Biochemist: The target is the CUB domain of the bone morphogenetic protein 1 homolog from Strongylocentrotus purpuratus: CGGHIERESGTLQSPNYPDDYHPSKECVWLITMPANYTVGLSFQSFEIERHETCIYDYVEVRDGHEDTSPLIGRYCGYFIPDDIKSTGNKMMVTFVSDGSVNKGGFSADFFK

The starting nanobody, numbered sequentially like the target, is: QVQLQESGGGLVQAGGSLRLSCAASGRGSNLNARGWFRQAPGKEREFVTAIRISDGDTNYADSVKGRFTISRDNAKNTAYLQMNSLKPEDTAVYYCAGRHGRLTERAEDWAYWGQGTQVTVSS

A model of the two together, with the target as the first chain:
């Protein structure tokens, strides 16, 4: 899972989607659009183990490709996150799972 | 967001039948699994039945096998619970539940829940 993506649109999914994601996973997607376009991200399903601060299982979205890039949001639980838009042509999406939890994961579409 | 709404509950005499419906709506509501749980006063919520939407695979609690049938109408995004040969011990609030993942009998594994509908079986 994960990798560098230079397509203008597509779908990101937790491993094993639509079945439950496995524990101890880390997926990092590095999305790059053509110059002068932003990256849009829209979640179609979202079912990740709940936690007050999302420190165990989560999806994290950053405005850029670096660990130091501005954080757009970090999400867990069952509410579908609002649509997200980068400021430039790069976005990083990270999925992390920890212990033994049976949740359905997520599916999100990216687009220019 | 995903919303589940039960309907069809009510009062029925022992031996009778009742059909519950659970309509799913909202963004993300194409759930892979739909189920029914019930809770009688003073008891924990217990598994009744579940169905996998993609292939119709089902699971039933032993206490309802042969009497209850779960089904789905994918066009209406609705799950049904047909309850036959009802007994006073079936009296409970019935909750429909949903999740994207696999079938499970554990209530804590289900992400989405309806508000519940009362079923009362009189003797």
């Amino acid at each position: 899972c994960g990798g560098h993506i230079e397509r203008e649109s597509g779908t990101l999914q937790s491993p094993n989607y639509p079945d439950d994601y496995h524990p101890s996973k880390e997926c990092v997607w590095l999305i790059t659009m053509p110059a002068n376009y932003t990256v849009g991200l829209s979640f179609q399903s979202f079912e990740i183990e709940r936690h007050e601060t999302c420190i165990y299982d989560y999806v994290e979205v950053r405005d850029g490709h670096e660990d130091t890039s501005p954080l757009i949001g970090r999400y867990c639980g069952y509410f579908i996150p609002d649509d997200i838009k980068s400021t430039g042509n790069k976005m990083m999406v990270t999925f992390v799972s920890d212990g033994s939890v049976n949740k359905g994961g997520f599916s999100a579409d990216f687009f220019k | 967001q995903v919303q589940l709404q039960e309907s069809g509950g009510g009062l029925v005499q022992a031996g009778g039948s009742l059909r519950l419906s659970c309509a799913a709506s909202g963004r993300g509501s194409n759930l892979n699994a739909r189920g029914w749980f019930r809770q009688a006063p003073g008891k924990e919520r217990e598994f009744v039945t579940a169905i996998r939407i993609s292939d119709g695979d089902t699971n039933y609690a032993d206490s309802v096998k042969g009497r209850f049938t779960i089904s789905r109408d994918n066009a209406k995004n609705t799950a049904y619970l047909q309850m036959n040969s009802l007994k006073p011990e079936d009296t409970a609030v019935y909750y429909c539940a949903g999740r994207h993942g696999r079938l499970t009998e554990r209530a804590e594994d289900w992400a989405y829940w309806g508000q519940g509908t009362q079923v009362t079986v009189s003797s």

Structural biologist: All structures and outcomes here are computed, not measured, and real binding may differ.

Biochemist: Is R27Y predicted to bind weaker or stronger than our incumbent, the starting design?

Structural biologist: Far weaker, by prediction. Arg27 in the binder's CDR1 forms a salt bridge with the target's Asp83, hydrogen-bonds to Ser42 and the Phe43 backbone, and rests against Ile80. Tyrosine cannot supply that charge, and the variant has no reliable docking arrangement.

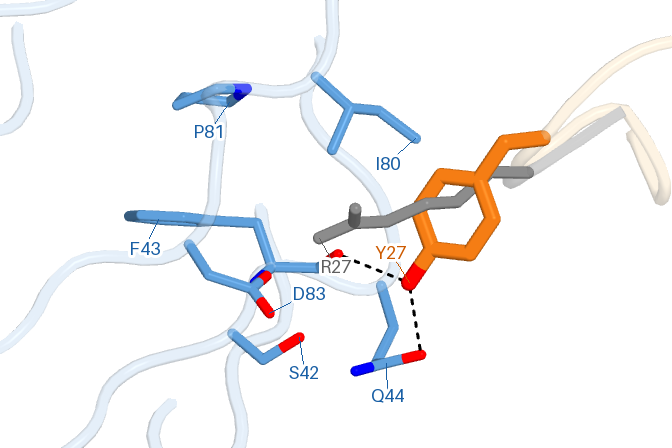
R27Y near the target's Ser42, Ile80 and Asp83, with the old side chain gray, the new one orange and target residues blue. The close-ups each come from a single predicted structure, whose polar contacts are dashed; only those that persist from model to model count as bonds in the text.

Biochemist: Does computed binding rise after R27L?

Structural biologist: No, it is predicted to fall, and the binder's placement is uncertain. Leucine might suit the target's Ile80, but it offers nothing to Ser42 or Asp83. Both swaps suggest this site wants a positive charge.

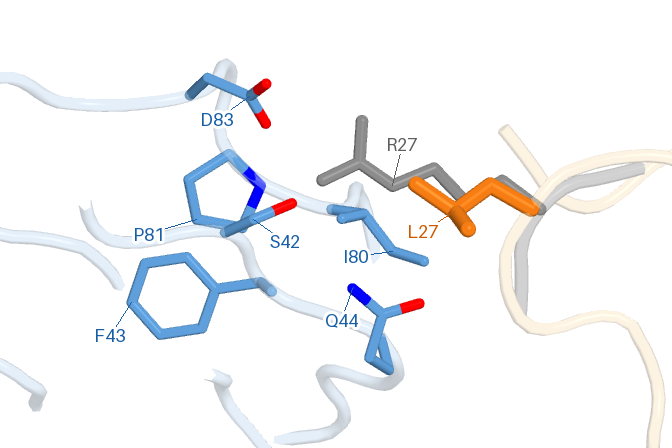
R27L beside the target's Ser42, Phe43, Ile80 and Asp83.

Biochemist: Is G28F with D109L an upgrade?

Structural biologist: No, a large predicted downgrade, with no dependable complex. The binder's Gly28 grazes the target's Gln44 and Ile80, while Asp109 in CDR3 brushes the target's Glu47 and Lys103. Phenylalanine could crowd the first spot and leucine may suit the charged second one poorly, but I cannot separate their effects.

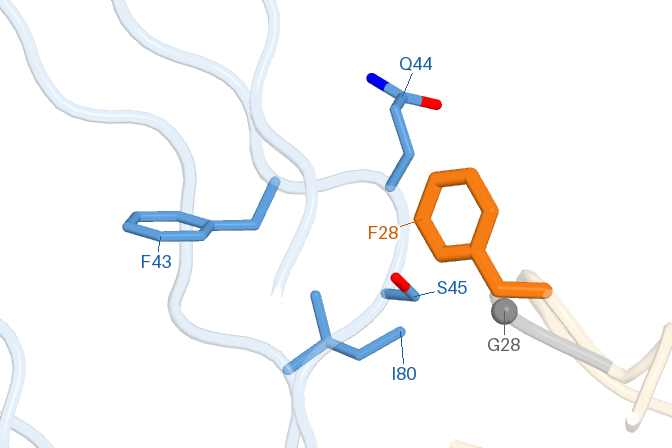
G28F near the target's Gln44, Ser45 and Ile80.

Biochemist: Would R27K with Y112F be expected to bind weaker or stronger?

Structural biologist: Stronger, most likely, and it becomes the incumbent. Lys27 keeps the contacts with the target's Ser42, Ile80 and Asp83, losing the bond to Phe43. In CDR3, Phe112 still lies against the target's Tyr78 but gives up tyrosine's hydrogen bonds to the Phe46 and Tyr78 backbones. Charge and ring survive, though the contacts don't explain the gain.

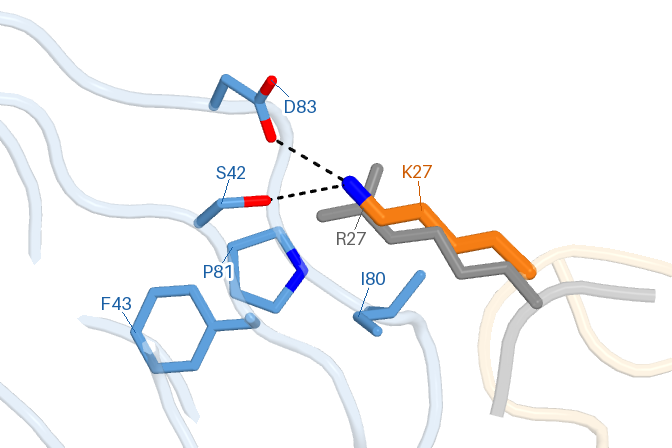
R27K with the target's Ser42, Phe43, Ile80 and Asp83.

Biochemist: Does R99K raise modelled binding?

Structural biologist: No, the prediction falls. Arg99 in CDR3 bridges two target acids, Asp20 and Glu47, whereas lysine reaches only Asp20. The binder's Asp109 gains a backbone hydrogen bond to the target's Lys103, apparently too little compensation. Arginine's broad, forked tip probably serves this acidic patch better.

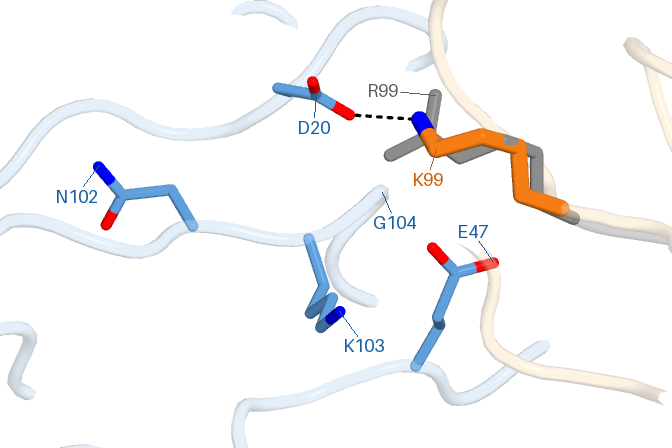
R99K near the target's Asp20, Glu47 and Lys103.

Biochemist: Is K27R plus E108D an upgrade?

Structural biologist: More of a sidegrade in the prediction, so the incumbent stays. Arg27 adds hydrogen bonds to the target's Phe43 and Pro81 backbones, and the binder's Arg99 gains one to the target's Asn102 backbone. Asp108 in CDR3 retains glutamate's backbone bond to the target's Lys103. Extra hydrogen bonds need not bring an advantage.

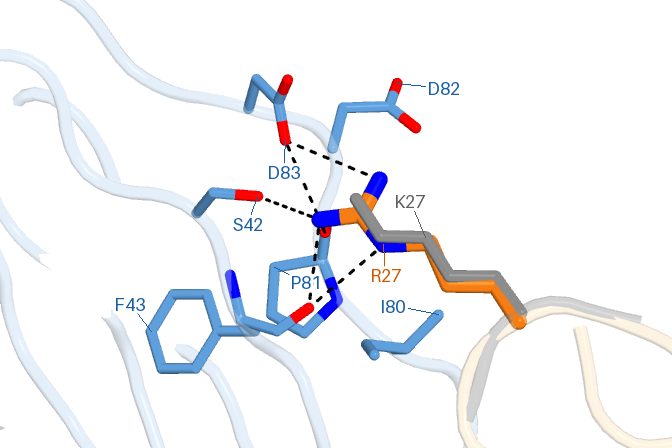
K27R among the target's Ser42, Phe43, Pro81 and Asp83.

Biochemist: Is the prediction weaker or stronger for G28S with E108K?

Structural biologist: Much weaker, most likely, with no trustworthy fit. Serine adds a side chain where the binder's Gly28 skims the target's Gln44 and Ile80. Lysine reverses the charge at binder position 108, beside the target's Lys103. Lost glycine flexibility or charge repulsion could each be responsible.

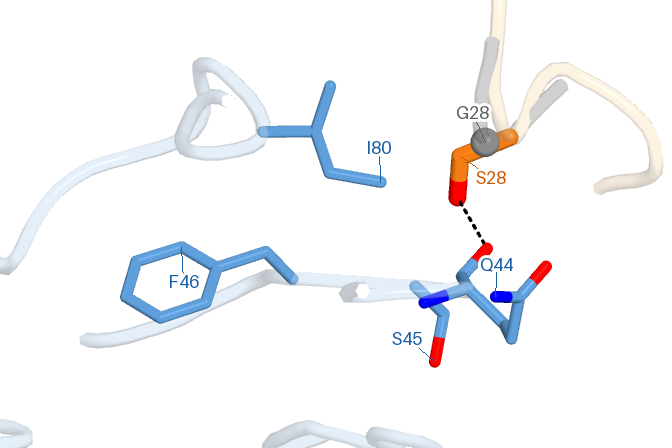
G28S beside the target's Gln44, Ser45 and Ile80.

Biochemist: Is binding expected to rise with K27R alone?

Structural biologist: No, predicted binding stays flat, and we keep Lys27. Arginine again adds bonds to the target's Phe43 and Pro81, and both residues pair with Asp83. Since they perform alike, the earlier gain probably comes from Y112F, and E108D looks roughly neutral.

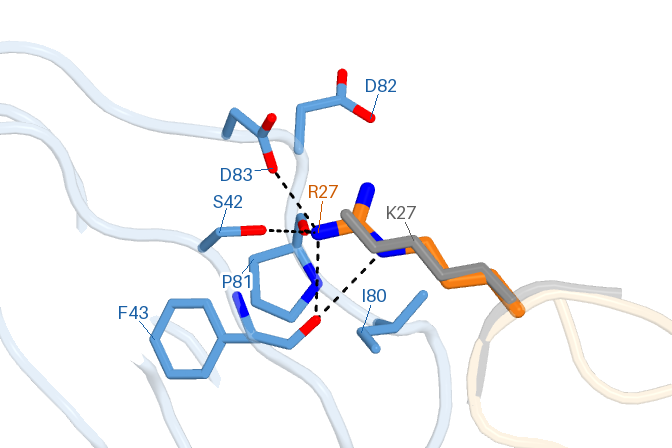
K27R alone, near the target's Phe43, Pro81 and Asp83.

Biochemist: Is K27R with R99L an upgrade?

Structural biologist: No, a steep predicted downgrade, leaving the binding mode unresolved. K27R alone is neutral, which implicates R99L. Leucine cannot replace the salt bridges from the binder's Arg99 to the target's Asp20 and Glu47.

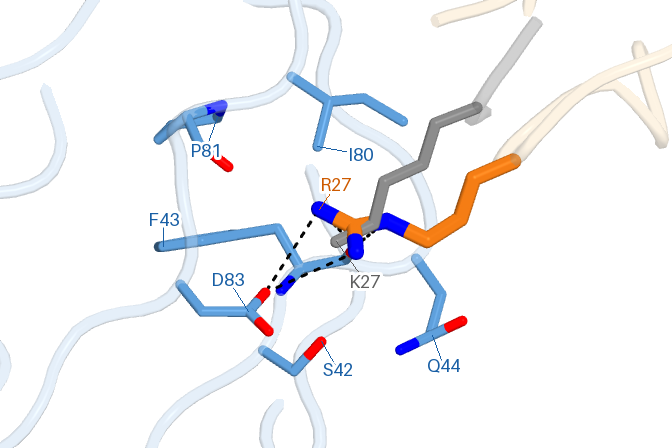
The K27R swap of this pair, beside the target's Ser42, Ile80 and Asp83.

Biochemist: Is R102L with E108N predicted to bind weaker or stronger?

Structural biologist: Probably neither; they are roughly equal, and the incumbent stands. In CDR3, Arg102's salt bridge to the target's Asp20 gives way to leucine leaning on Asp19. Asn108 preserves the backbone bond to the target's Lys103. Neither binder charge seems essential, although the swaps could offset each other.

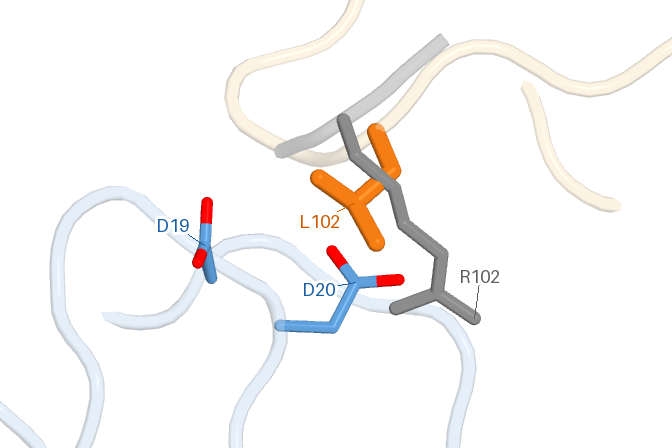
R102L next to the target's Asp19 and Asp20.

Biochemist: Does computed binding rise after N32H and E108D?

Structural biologist: Yes, it is predicted to rise, giving a new incumbent. Asn32 in CDR1 hardly reaches the target's Pro18, but histidine settles against Tyr17 and Pro18 and hydrogen-bonds to the Pro18 backbone. Asp108 keeps its bond to the target's Lys103. The binder's Asp109 and Arg99 both gain hydrogen bonds to the target's Asn102, while Arg99 loses its Glu47 bridge. Given E108D's earlier neutrality, I suspect histidine's polar ring matters more, though it isn't tested alone.

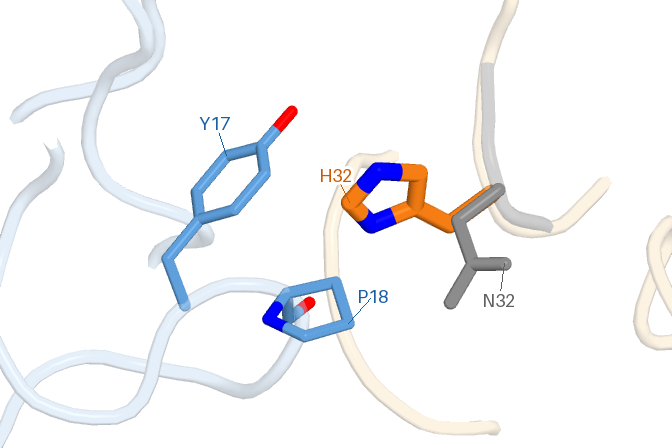
N32H with the target's Tyr17 and Pro18.

Biochemist: Is A111R an upgrade?

Structural biologist: No, a severe predicted downgrade, and no credible complex emerges. Ala111 in CDR3 nestles against the target's Glu47 and Tyr78. A nearby acid might seem to invite arginine, but there is probably too little room.

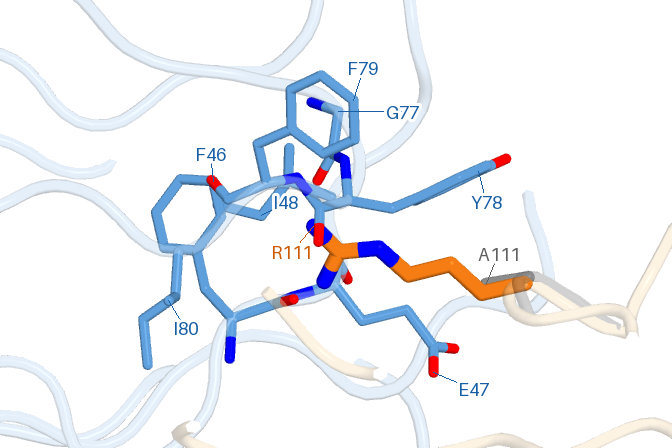
A111R overlaid on the incumbent's pose, near the target's Glu47 and Tyr78.

Biochemist: Would R99G with D109E be expected to bind weaker or stronger?

Structural biologist: Far weaker, most likely, with the docking in doubt. Glycine removes the side chain that pairs with the target's Asp20. Glutamate lengthens the binder's Asp109, which touches and hydrogen-bonds to the target's Asn102. Losing Arg99 fits the earlier pattern, but both swaps may contribute.

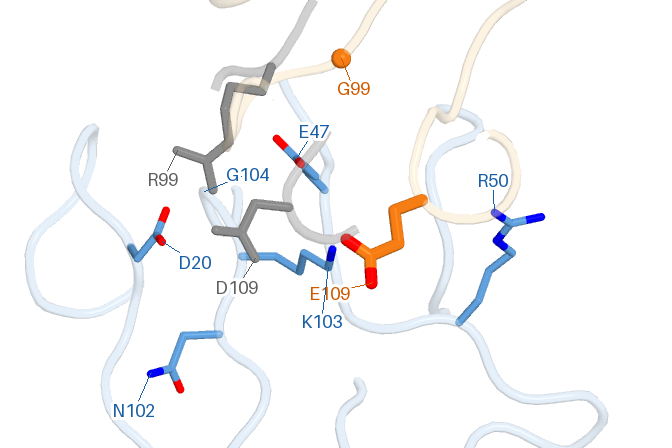
R99G and D109E near the target's Asp20, Glu47 and Asn102.

Biochemist: Does G28E with H32S raise modelled binding?

Structural biologist: No, predicted binding drops sharply, and the binder finds no convincing position. Serine removes the ring that meets the target's Tyr17 and Pro18, while glutamate puts bulk and charge near its Gln44 and Ile80. Every variant replacing the binder's Gly28 fares badly, but always with a second swap.

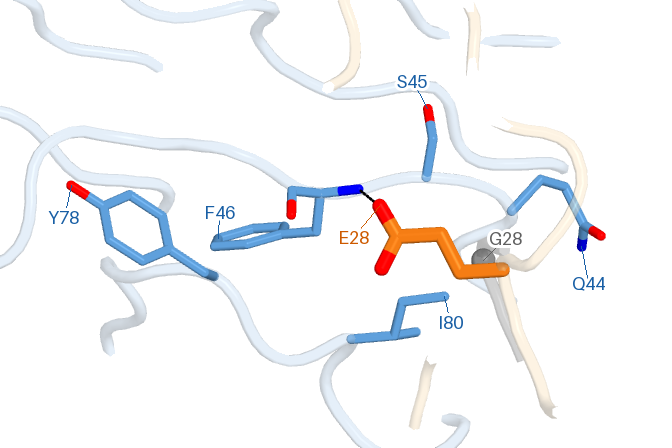
G28E near the target's Gln44, Tyr78 and Ile80.

Biochemist: Is D109Q with A111F an upgrade?

Structural biologist: No, a major predicted downgrade, with an unsettled interface. Glutamine changes the reach and charge of the residue bonded to the target's Asn102. Phenylalanine, like arginine, may overfill alanine's space by the target's Glu47 and Tyr78. Either could be the cause.

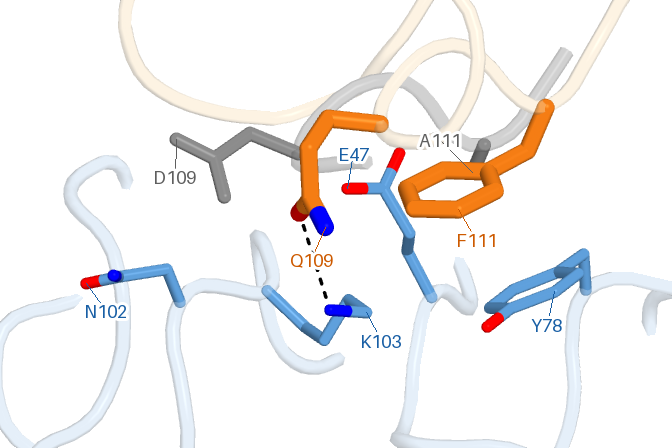
A111F and D109Q with the target's Glu47, Tyr78, Asn102 and Lys103.

Biochemist: On the present incumbent, is K27R with R99L predicted to be weaker or stronger?

Structural biologist: Much weaker again, most likely, with no firm placement. Arg27 could still pair with the target's Asp83, but Leu99 cannot pair with its Asp20. The contacts gained through the binder's His32 apparently do not make Arg99 dispensable.

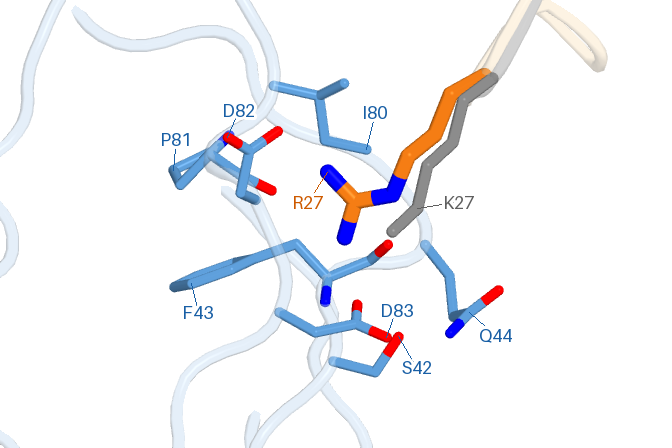
K27R overlaid on the incumbent's pose, near the target's Ile80 and Asp83.

Biochemist: Is binding expected to rise after D109R?

Structural biologist: No, it falls steeply in the prediction, and the geometry becomes unreliable. This isolates the binder's Asp109, which fits against the target's Asn102. Arginine is longer and brings positive charge near the target's Lys103. Since the leucine, glutamate and glutamine variants also fare poorly, a short polar side chain may be what fits.

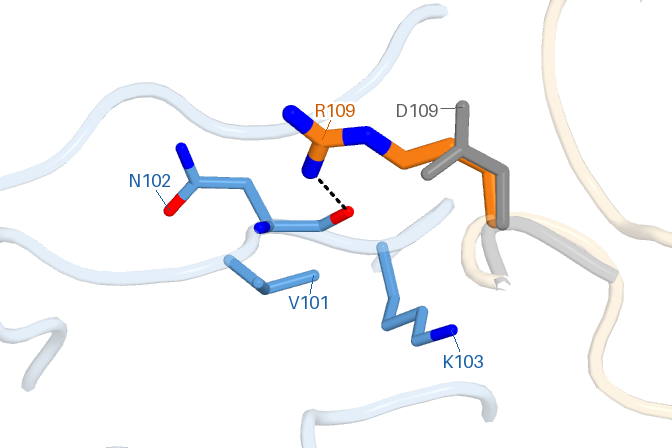
D109R beside the target's Val101, Asn102 and Lys103.

Biochemist: Is H100F an upgrade?

Structural biologist: Yes, a predicted upgrade, and the new incumbent. Like histidine, Phe100 in CDR3 covers the target's Ser45, Glu47 and Gly104 and makes a backbone hydrogen bond to Glu47. The binder's Arg99 also regains its bridge to Glu47. A larger, less polar ring probably fills this surface better.

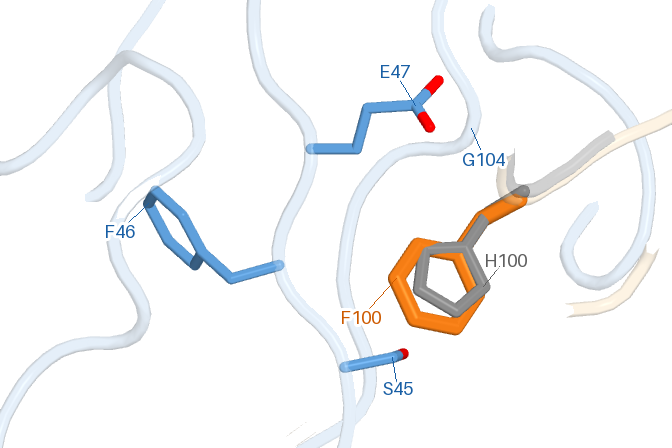
H100F against the target's Ser45, Glu47 and Gly104.

Biochemist: Is G101L with F112Y predicted to bind weaker or stronger?

Structural biologist: Far weaker, most likely, with no well-defined complex, so the incumbent stays. Gly101 in CDR3 just skirts the target's Pro18, Asp19, Asp20 and Gly104, where leucine may clash. Tyrosine restores a hydroxyl to the ring lying against the target's Glu47 and Tyr78, undoing a swap that seems helpful. Their shares remain unknown.

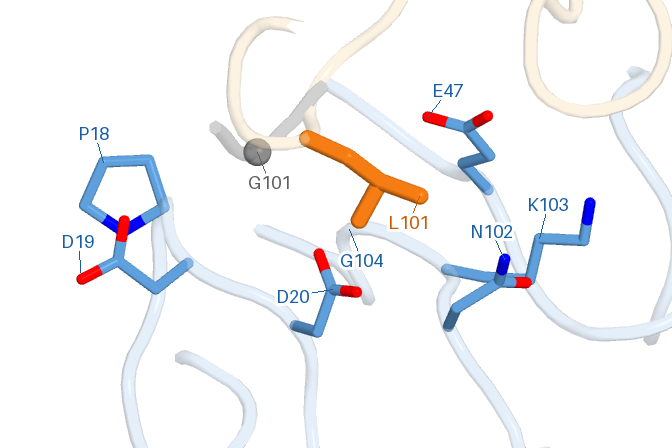
G101L near the target's Pro18, Asp19, Asp20 and Gly104.

Biochemist: Which design comes out best overall?

Structural biologist: The one carrying R27K, N32H, H100F, E108D and Y112F. It has a confidently modelled interface and is predicted to bind far better than the start. Its sequence is: QVQLQESGGGLVQAGGSLRLSCAASGKGSNLHARGWFRQAPGKEREFVTAIRISDGDTNYADSVKGRFTISRDNAKNTAYLQMNSLKPEDTAVYYCAGRFGRLTERADDWAFWGQGTQVTVSS

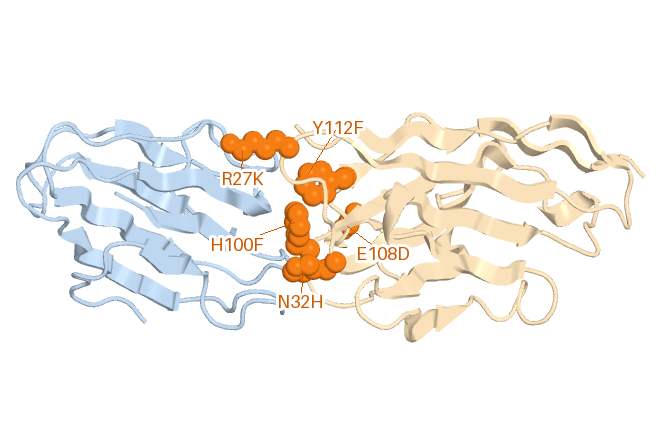
The final complex, with the target pale blue, the binder pale orange and side chains that differ from the start as orange spheres.

Biochemist: What does this target want from a binder?

Structural biologist: The predictions favor positive charges facing its acids: lysine or arginine at binder position 27 for the target's Asp83, and arginine at 99 for its Asp20 and Glu47. They also favor rings at three binder positions: histidine at 32 against Tyr17 and Pro18, phenylalanine at 100 over Ser45, Glu47 and Gly104, and phenylalanine at 112 against Glu47 and Tyr78.

The binder's Asp109 suits the target's Asn102, and its small Ala111 fits beside Tyr78. Its Gln1, never varied, contacts the target's Phe79 and Ile80. Binder positions 102 and 108 look more forgiving, with 108 bonding through its backbone.

The predictions argue against removing the charge at 27, replacing Arg99, enlarging Ala111 or putting arginine at 109. On evidence from paired swaps only, they also favor keeping the binder's Gly28 and Gly101 and avoiding lysine at 108.